Target, a nitroreductase from the Terrabacteria group (possibly a single domain of it): MVGVIHHRGRKSGRMYATPLGMRPLGDAFVMPRTFGENAAWYLNVKAAGWCVVTYRGREYTLVEPQVIEYSAAAPAFPRYELLQFRLIGINEYLRMRQAPADWSESTTRAPLMARA

Starting design, a 71-residue minibinder: PLNEFLLHFFAHFYFRLQLALNALKSSDDDDDDDDDDDEEQNRRKREMYQRLRRIMRIIYRIMIRLLRSLA

Predicted structure:
């Protein structure tokens, strides 16, 4: 299924819109990371910690980007899409949860920027 | 029939690869880096374009053979 990911440029600060495959799984969305770290949409989402997706006419604010493997991503996709992913050689997927109702951009940035 | 199912599968697969190539290309507008990223980034993107284009050529040949078998 195709949706649009709206992501903030990590250097420009501008918002971009990129169509790509995505499917819901529970309270999350899963997206194949076809080009790994070579695609700006992924780098932008990783840097921001959030994005907005338009999927089937609705907008969802997503947070907590997490790279997951095929086995964790597989329940989100029909078998024919999984076969296509295997034929392309897609090993990693991006999972992001829907933001809670009281979420704001400041909430996401503060915890993610804390020193470890 | 199997040939019609396979044609739909490969047509969808071809569309998926086009979508992926478009997503990689439109991401060029997201990059703010100038000199250093242009050289290496262009090389990596070219390699990825070439890989996906090879897969799309294989799919195209399969679809042509399937269409001929239906004609």
């Amino acid at each position: 299924m195709v949706g649009v990911i709206h992501h903030r440029g990590r250097k420009s600060g501008r918002m971009y819109a990129t169509p790509l495959g995505m499917r819901p799984l529970g309270d999350a969305f899963v997206m194949p990371r076809t080009f790994g770290e070579n695609a700006a949409w992924y780098l932008n989402v990783k840097a921001a910690g959030w994005c907005v997706v338009t999927y089937r006419g609705r907008e969802y604010t997503l947070v907590e980007p997490q790279v997951i493997e095929y086995s964790a991503a597989a329940p989100a996709f029909p078998r024919y899409e999984l076969l296509q992913f295997r034929l392309i050689g897609i090993n990693e997927y991006l999972r992001m949860r829907q933001a809670p109702a009281d979420w704001s951009e400041s909430t996401t940035r503060a915890p993610l920027m804390a020193r470890a | 029939p199997l040939n019609e199912f396979l044609l739909h599968f490969f047509a969808h697969f071809y569309f998926r690869l086009q979508l992926a190539l478009n997503a990689l290309k439109s991401s060029d507008d997201d990059d703010d880096d100038d000199d250093d990223d242009d050289e290496e980034q262009n090389r990596r993107k070219r390699e990825m374009y070439q890989r996906l284009r090879r897969i799309m050529r294989i799919i195209y040949r399969i679809m042509i053979r399937l269409l001929r078998s239906l004609a």

The site spans a helical surface of the target (Y80, E81, L83, Q84, F85, L87, I88), strand residues including V2, Y16, P19 and L20, and loops carrying R10–S12 and T34–A39. The binder has two helices joined by an aspartate-rich loop. Its first helix runs from target Y80 past F35 to A40, the loop lies near target R10 and K11, and the second helix meets target F35, N38 and I88. All structures and binding outcomes here are computed by a model, not measured. Each step swaps binder residues in the baseline, the best design up to that point, and is compared with it.

In step 1, F9L is strongly disfavored by the calculation. Binder F9, early in the first helix, rests against target Y80, L83, Q84 and L87. With leucine there, the model finds no reliable placement for the binder. Leucine is also hydrophobic, so this patch probably needs the broad face of the ring.

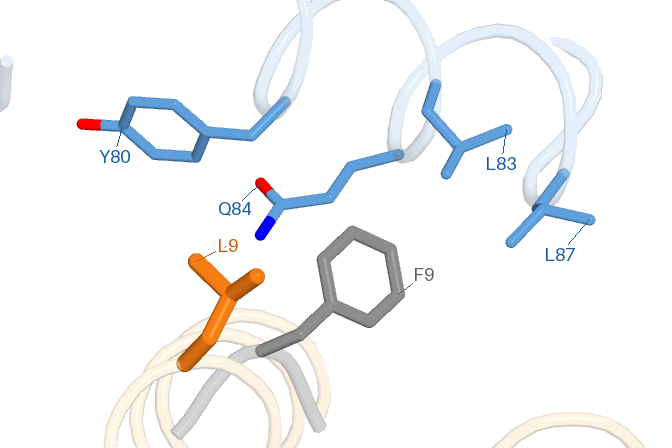
F9L beside target Y80, L83, Q84 and L87, with the old side chain in gray, the new one in orange and target residues in blue. Each close-up shows one of several predicted models, with close polar atoms joined by dashes; the text follows the consensus of the predictions, so the two can differ.

Step 2 makes D30F, and computed binding goes down. Loop residue D30 hydrogen-bonds to target H7 and lies against H7 and Y16. Phenylalanine cannot make that bond and finds no lasting partner. Binder L19 also loses target P19 and L20, and binder S27 loses target A40, suggesting that D30 helps seat the adjoining helix.

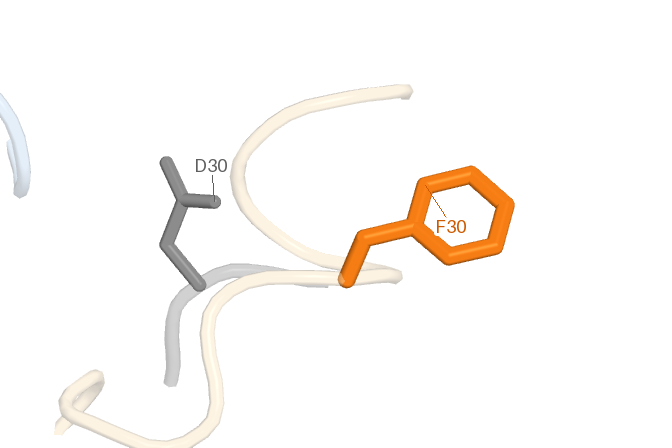
D30F, with the old binder laid onto the new pose and no target residue near enough to draw.

The step 3 variant, A20L+D29V+D30Y, is a much poorer predicted binder. In the baseline, A20 sits against target F35, D29 grazes target Y16, and D30 holds its bond to target H7. The variant cannot be docked with confidence. Crowding at position 20 and loss of the D30 bond are both plausible causes, but the swaps cannot be separated.

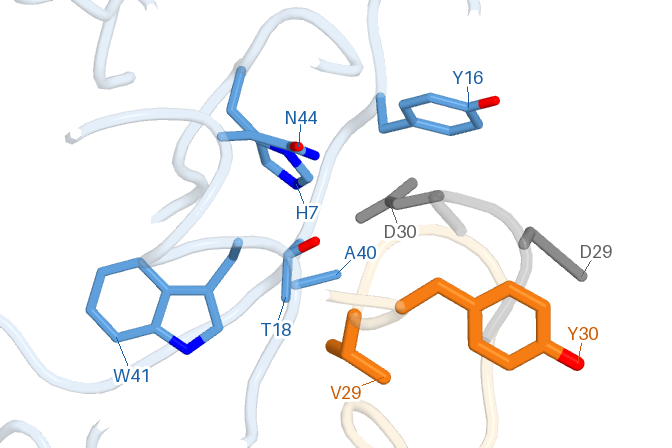
D29V and D30Y laid onto the earlier design's pose, with target H7, Y16, T18, A40, W41 and N44.

With M48F in step 4, predicted binding is greatly reduced. M48, in the binder's second helix, leans on target F35, and the swap leaves no dependable model of the complex. A flexible methionine can presumably bend around the target's ring where a rigid phenylalanine cannot.

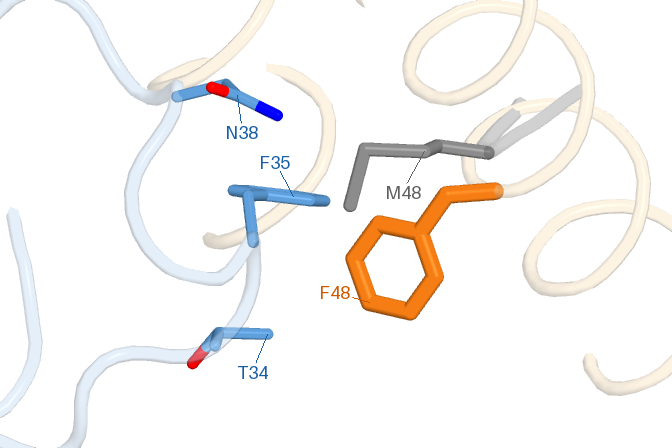
M48F beside target T34, F35 and N38.

Step 5 introduces H12S, and predicted binding is improved. H12, in the first helix, presses on target Y80 and hydrogen-bonds to target Q84. Serine keeps the bond and gives up the Y80 contact, so a small polar group appears to suffice and may fit more easily. H12S enters the baseline.

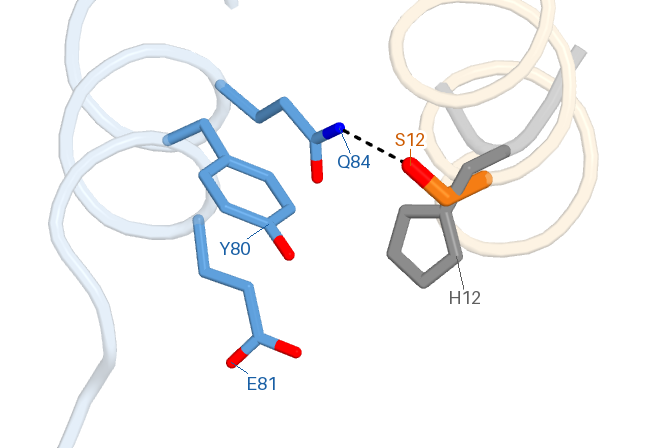
H12S beside target Y80, E81 and Q84.

D29Q, in step 6, gives weaker predicted binding. In this baseline D29, at the end of the first helix, lies against target Y16, which glutamine only brushes. Binder K45 also loses target N38. The loop gains contacts (binder D31 with target N44, D33 with K11, and a salt bridge from D34 to R10), but these apparently do not compensate.

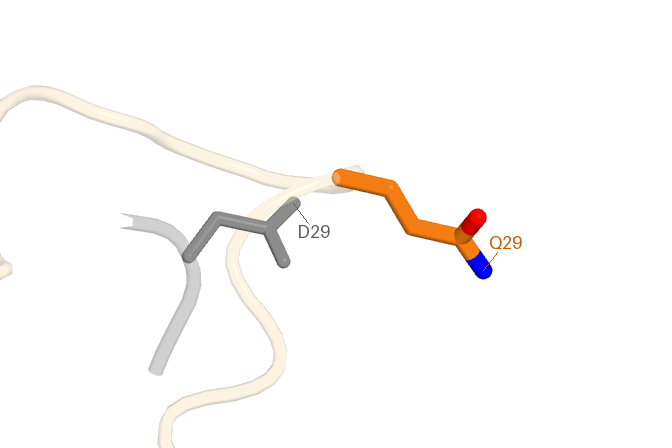
D29Q, with the old binder laid onto the new pose and no target residue within drawing range.

In step 7, S12Q lowers computed binding. Glutamine trades the serine's hydrogen bond to target Q84 for one to target Y80, and also rests on that ring. Histidine and glutamine both reach Y80 and both fare worse than serine, which suggests that this position is best kept short and directed at Q84.

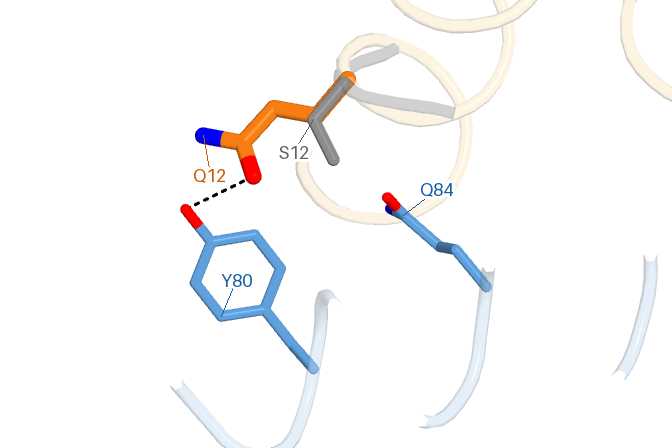
S12Q beside target Y80 and Q84.

Predicted binding is essentially unchanged by S26N in step 8. S26, late in the first helix, only skims target T18, and asparagine makes no persistent contact. Binder F9 picks up target L87, without evident benefit. Position 26 seems peripheral, and the baseline keeps serine.

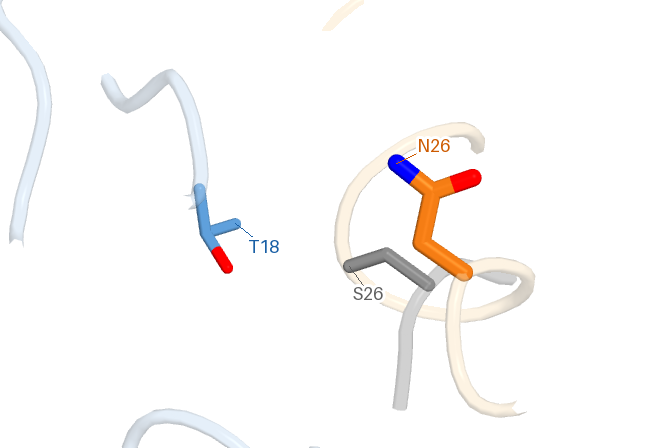
S26N beside target T18.

Step 9, A23I, is disfavored by the calculation. A23, in the first helix, faces target T18, P19 and W41 with minimal contact. Isoleucine reaches target F35, but binder A20 loses target T34, K45 loses target N38, and R51 loses its hydrogen bond to the backbone of target I88. A side chain this large may push both helices out of place.

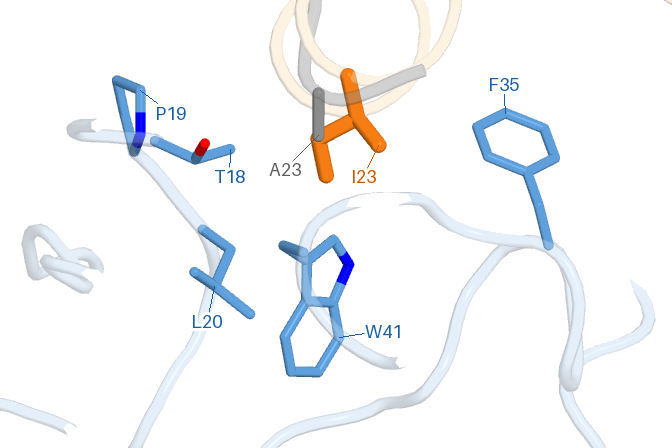
A23I among target T18, P19, L20, F35 and W41.

After D31E in step 10, computed binding stays about level. Loop residue D31 has only glancing contact with target K11, S12 and Y16, and glutamate settles on no partner, although binder D30 gains a hydrogen bond to target Y16. The swap preserves the charge at a loosely engaged position, which may explain the tolerance. It is not kept.

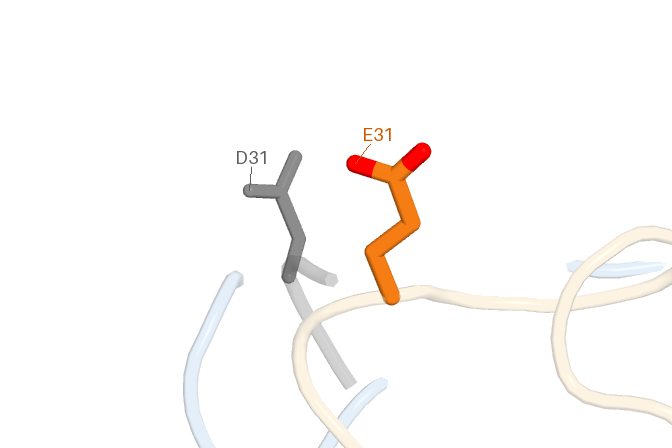
D31E, with the old binder laid onto the new pose and no target residue close enough to show.

L17F, in step 11, makes predicted binding far weaker. Binder L17, midway along the first helix, sits against target I88, and with phenylalanine the model cannot settle on a bound arrangement. The ring is probably too large for the space, either against I88 or between the binder's own helices.

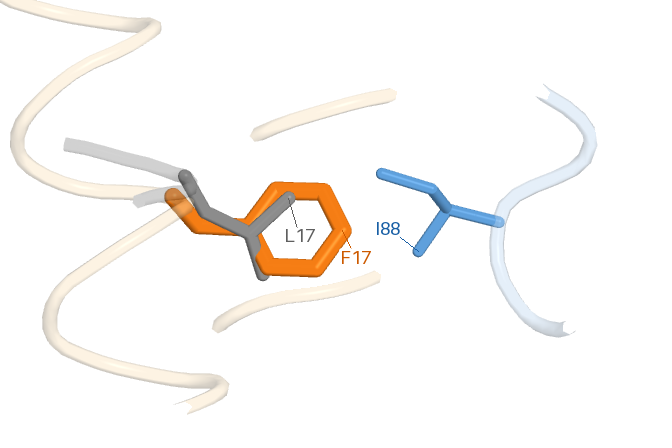
L17F beside target I88.

Step 12 makes I55M, which is favored by the calculation. I55, in the second helix, has no consistent contact with the target. The longer, unbranched methionine reaches target I88, joining binder F13 and L17 around that hydrophobic side chain, and binder K45 gains a hydrogen bond to the backbone of target N38. The added reach is a likely source of the gain, and I55M joins H12S in the baseline.

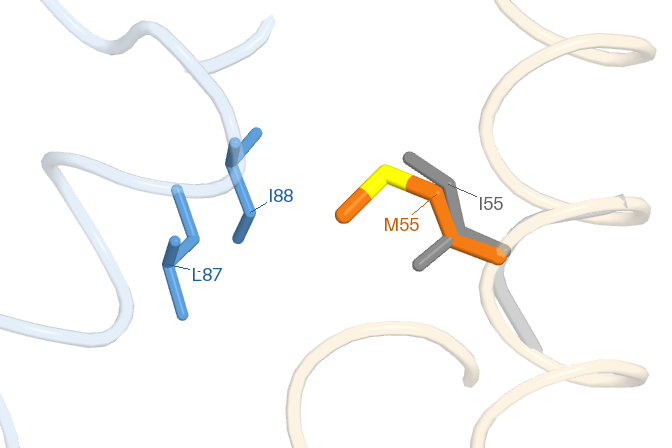
I55M beside target L87 and I88.

Computed binding goes down with D31A in step 13. Neither side chain holds on to the target, so local contacts do not explain the result. Elsewhere, binder Q41 and K45 lose their hydrogen bonds to the backbone of target E37 and N38, hinting at an indirect effect on the second helix.

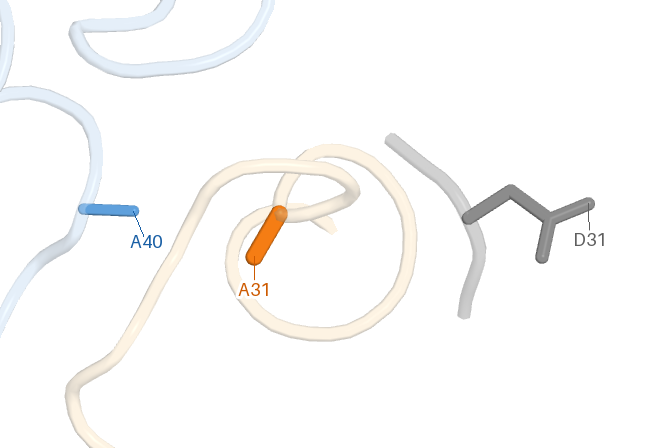
D31A, with the old binder laid onto the new pose, and target A40.

Step 14 tries D29Q on the updated baseline, and the variant is again a poorer predicted binder. This time neither aspartate nor glutamine engages the target steadily. The Q41 and K45 bonds to the target backbone disappear, as in step 13, and binder L19 loses target L20, so the cost may again be indirect.

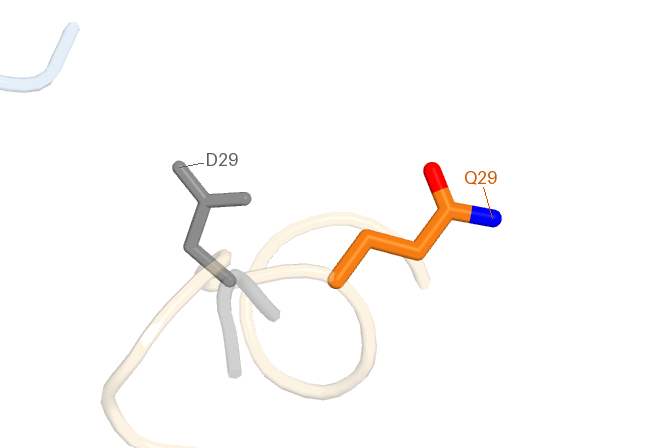
D29Q, with the old binder laid onto the new pose and no target residue near enough to appear.

For L24V+D29Q+D31A in step 15, predicted binding is stronger. L24, in the first helix, contacts target F35, whereas valine contacts both F35 and A39. Binder L21, K45 and Y49 also close in on F35, while positions 29 and 31 remain unengaged. The shorter valine may let the target's ring settle between the helices. However, L24V is not tested alone, and D29Q and D31A are each disfavored singly, so the gain belongs to the combination. All three swaps enter the baseline.

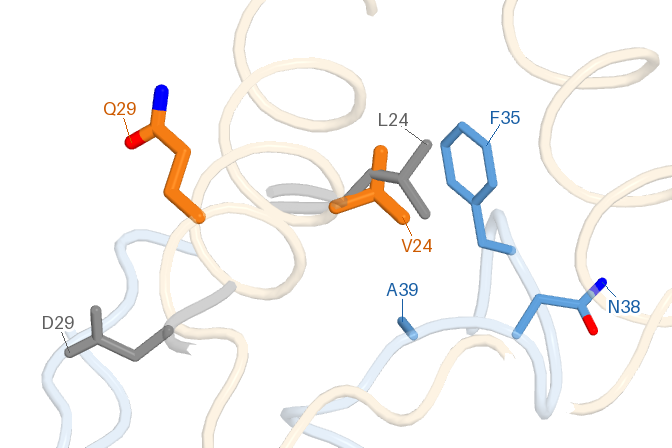
L24V and D29Q, with target F35, N38 and A39.

In step 16, A23V leaves predicted binding about the same. Alanine scarcely reaches target T18, P19 and L20, whereas valine contacts target T34 and W41, and the binder shifts. Binder S27 gains target F35, and D30 gains target G9 and a hydrogen bond to the R10 backbone. In exchange, binder A20, L21 and V24 lose target T34, F35 and A39, respectively. Gains and losses seem to cancel, and alanine stays.

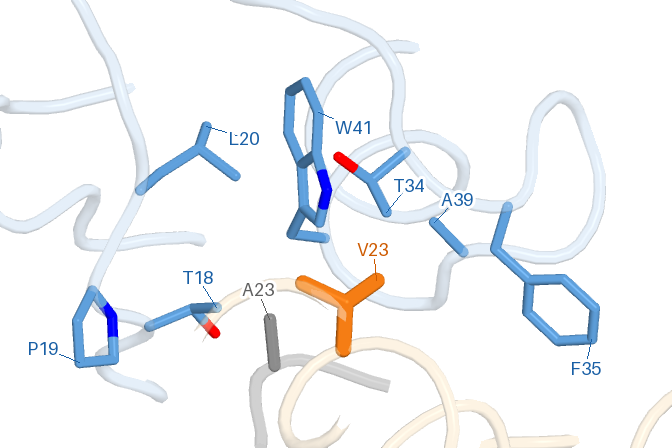
A23V among target T18, P19, L20, T34, F35, A39 and W41.

The best design carries H12S+L24V+D29Q+D31A+I55M. It is a far better predicted binder than the start, and its interface is modelled with confidence.

Final design: PLNEFLLHFFASFYFRLQLALNAVKSSDQDADDDDDDDEEQNRRKREMYQRLRRMMRIIYRIMIRLLRSLA

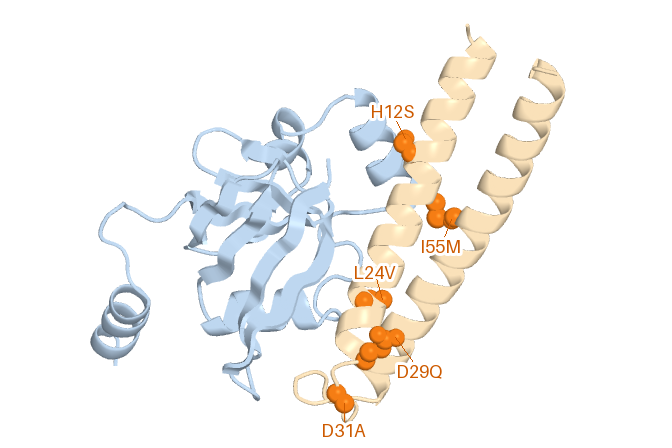
The whole final complex, with the target in pale blue, the binder in pale orange and side chains that differ from the start as orange spheres.

The predictions favor a binder that fits closely around two hydrophobic features of this target. On the Y80–I88 surface, they favor aromatic F9, a small hydrogen-bonding S12 facing target Q84, and aliphatic L17 with long, flexible M55 against target I88. Binder F13, R16 (salt-bridged to target E81) and R51 complete this patch, though they are never varied. Around target F35, the favored arrangement has flexible M48 and compact V24 (the latter supported only in combination), alongside binder L21, K45, Y49 and L52. Between the patches, binder F15 and L19 cover target V2, and L19 also meets P19 and L20.

The calculation argues against leucine at binder position 9, phenylalanine at 17 or 48, and longer polar side chains at 12. Position 23 accepts alanine or valine, but isoleucine is disfavored. In and beside the loop, D30 is best retained, and replacing D29 or D31 with a neutral residue is disfavored as a lone swap. Extra contacts bring no predicted gain when they come at the expense of those that already seat the helices.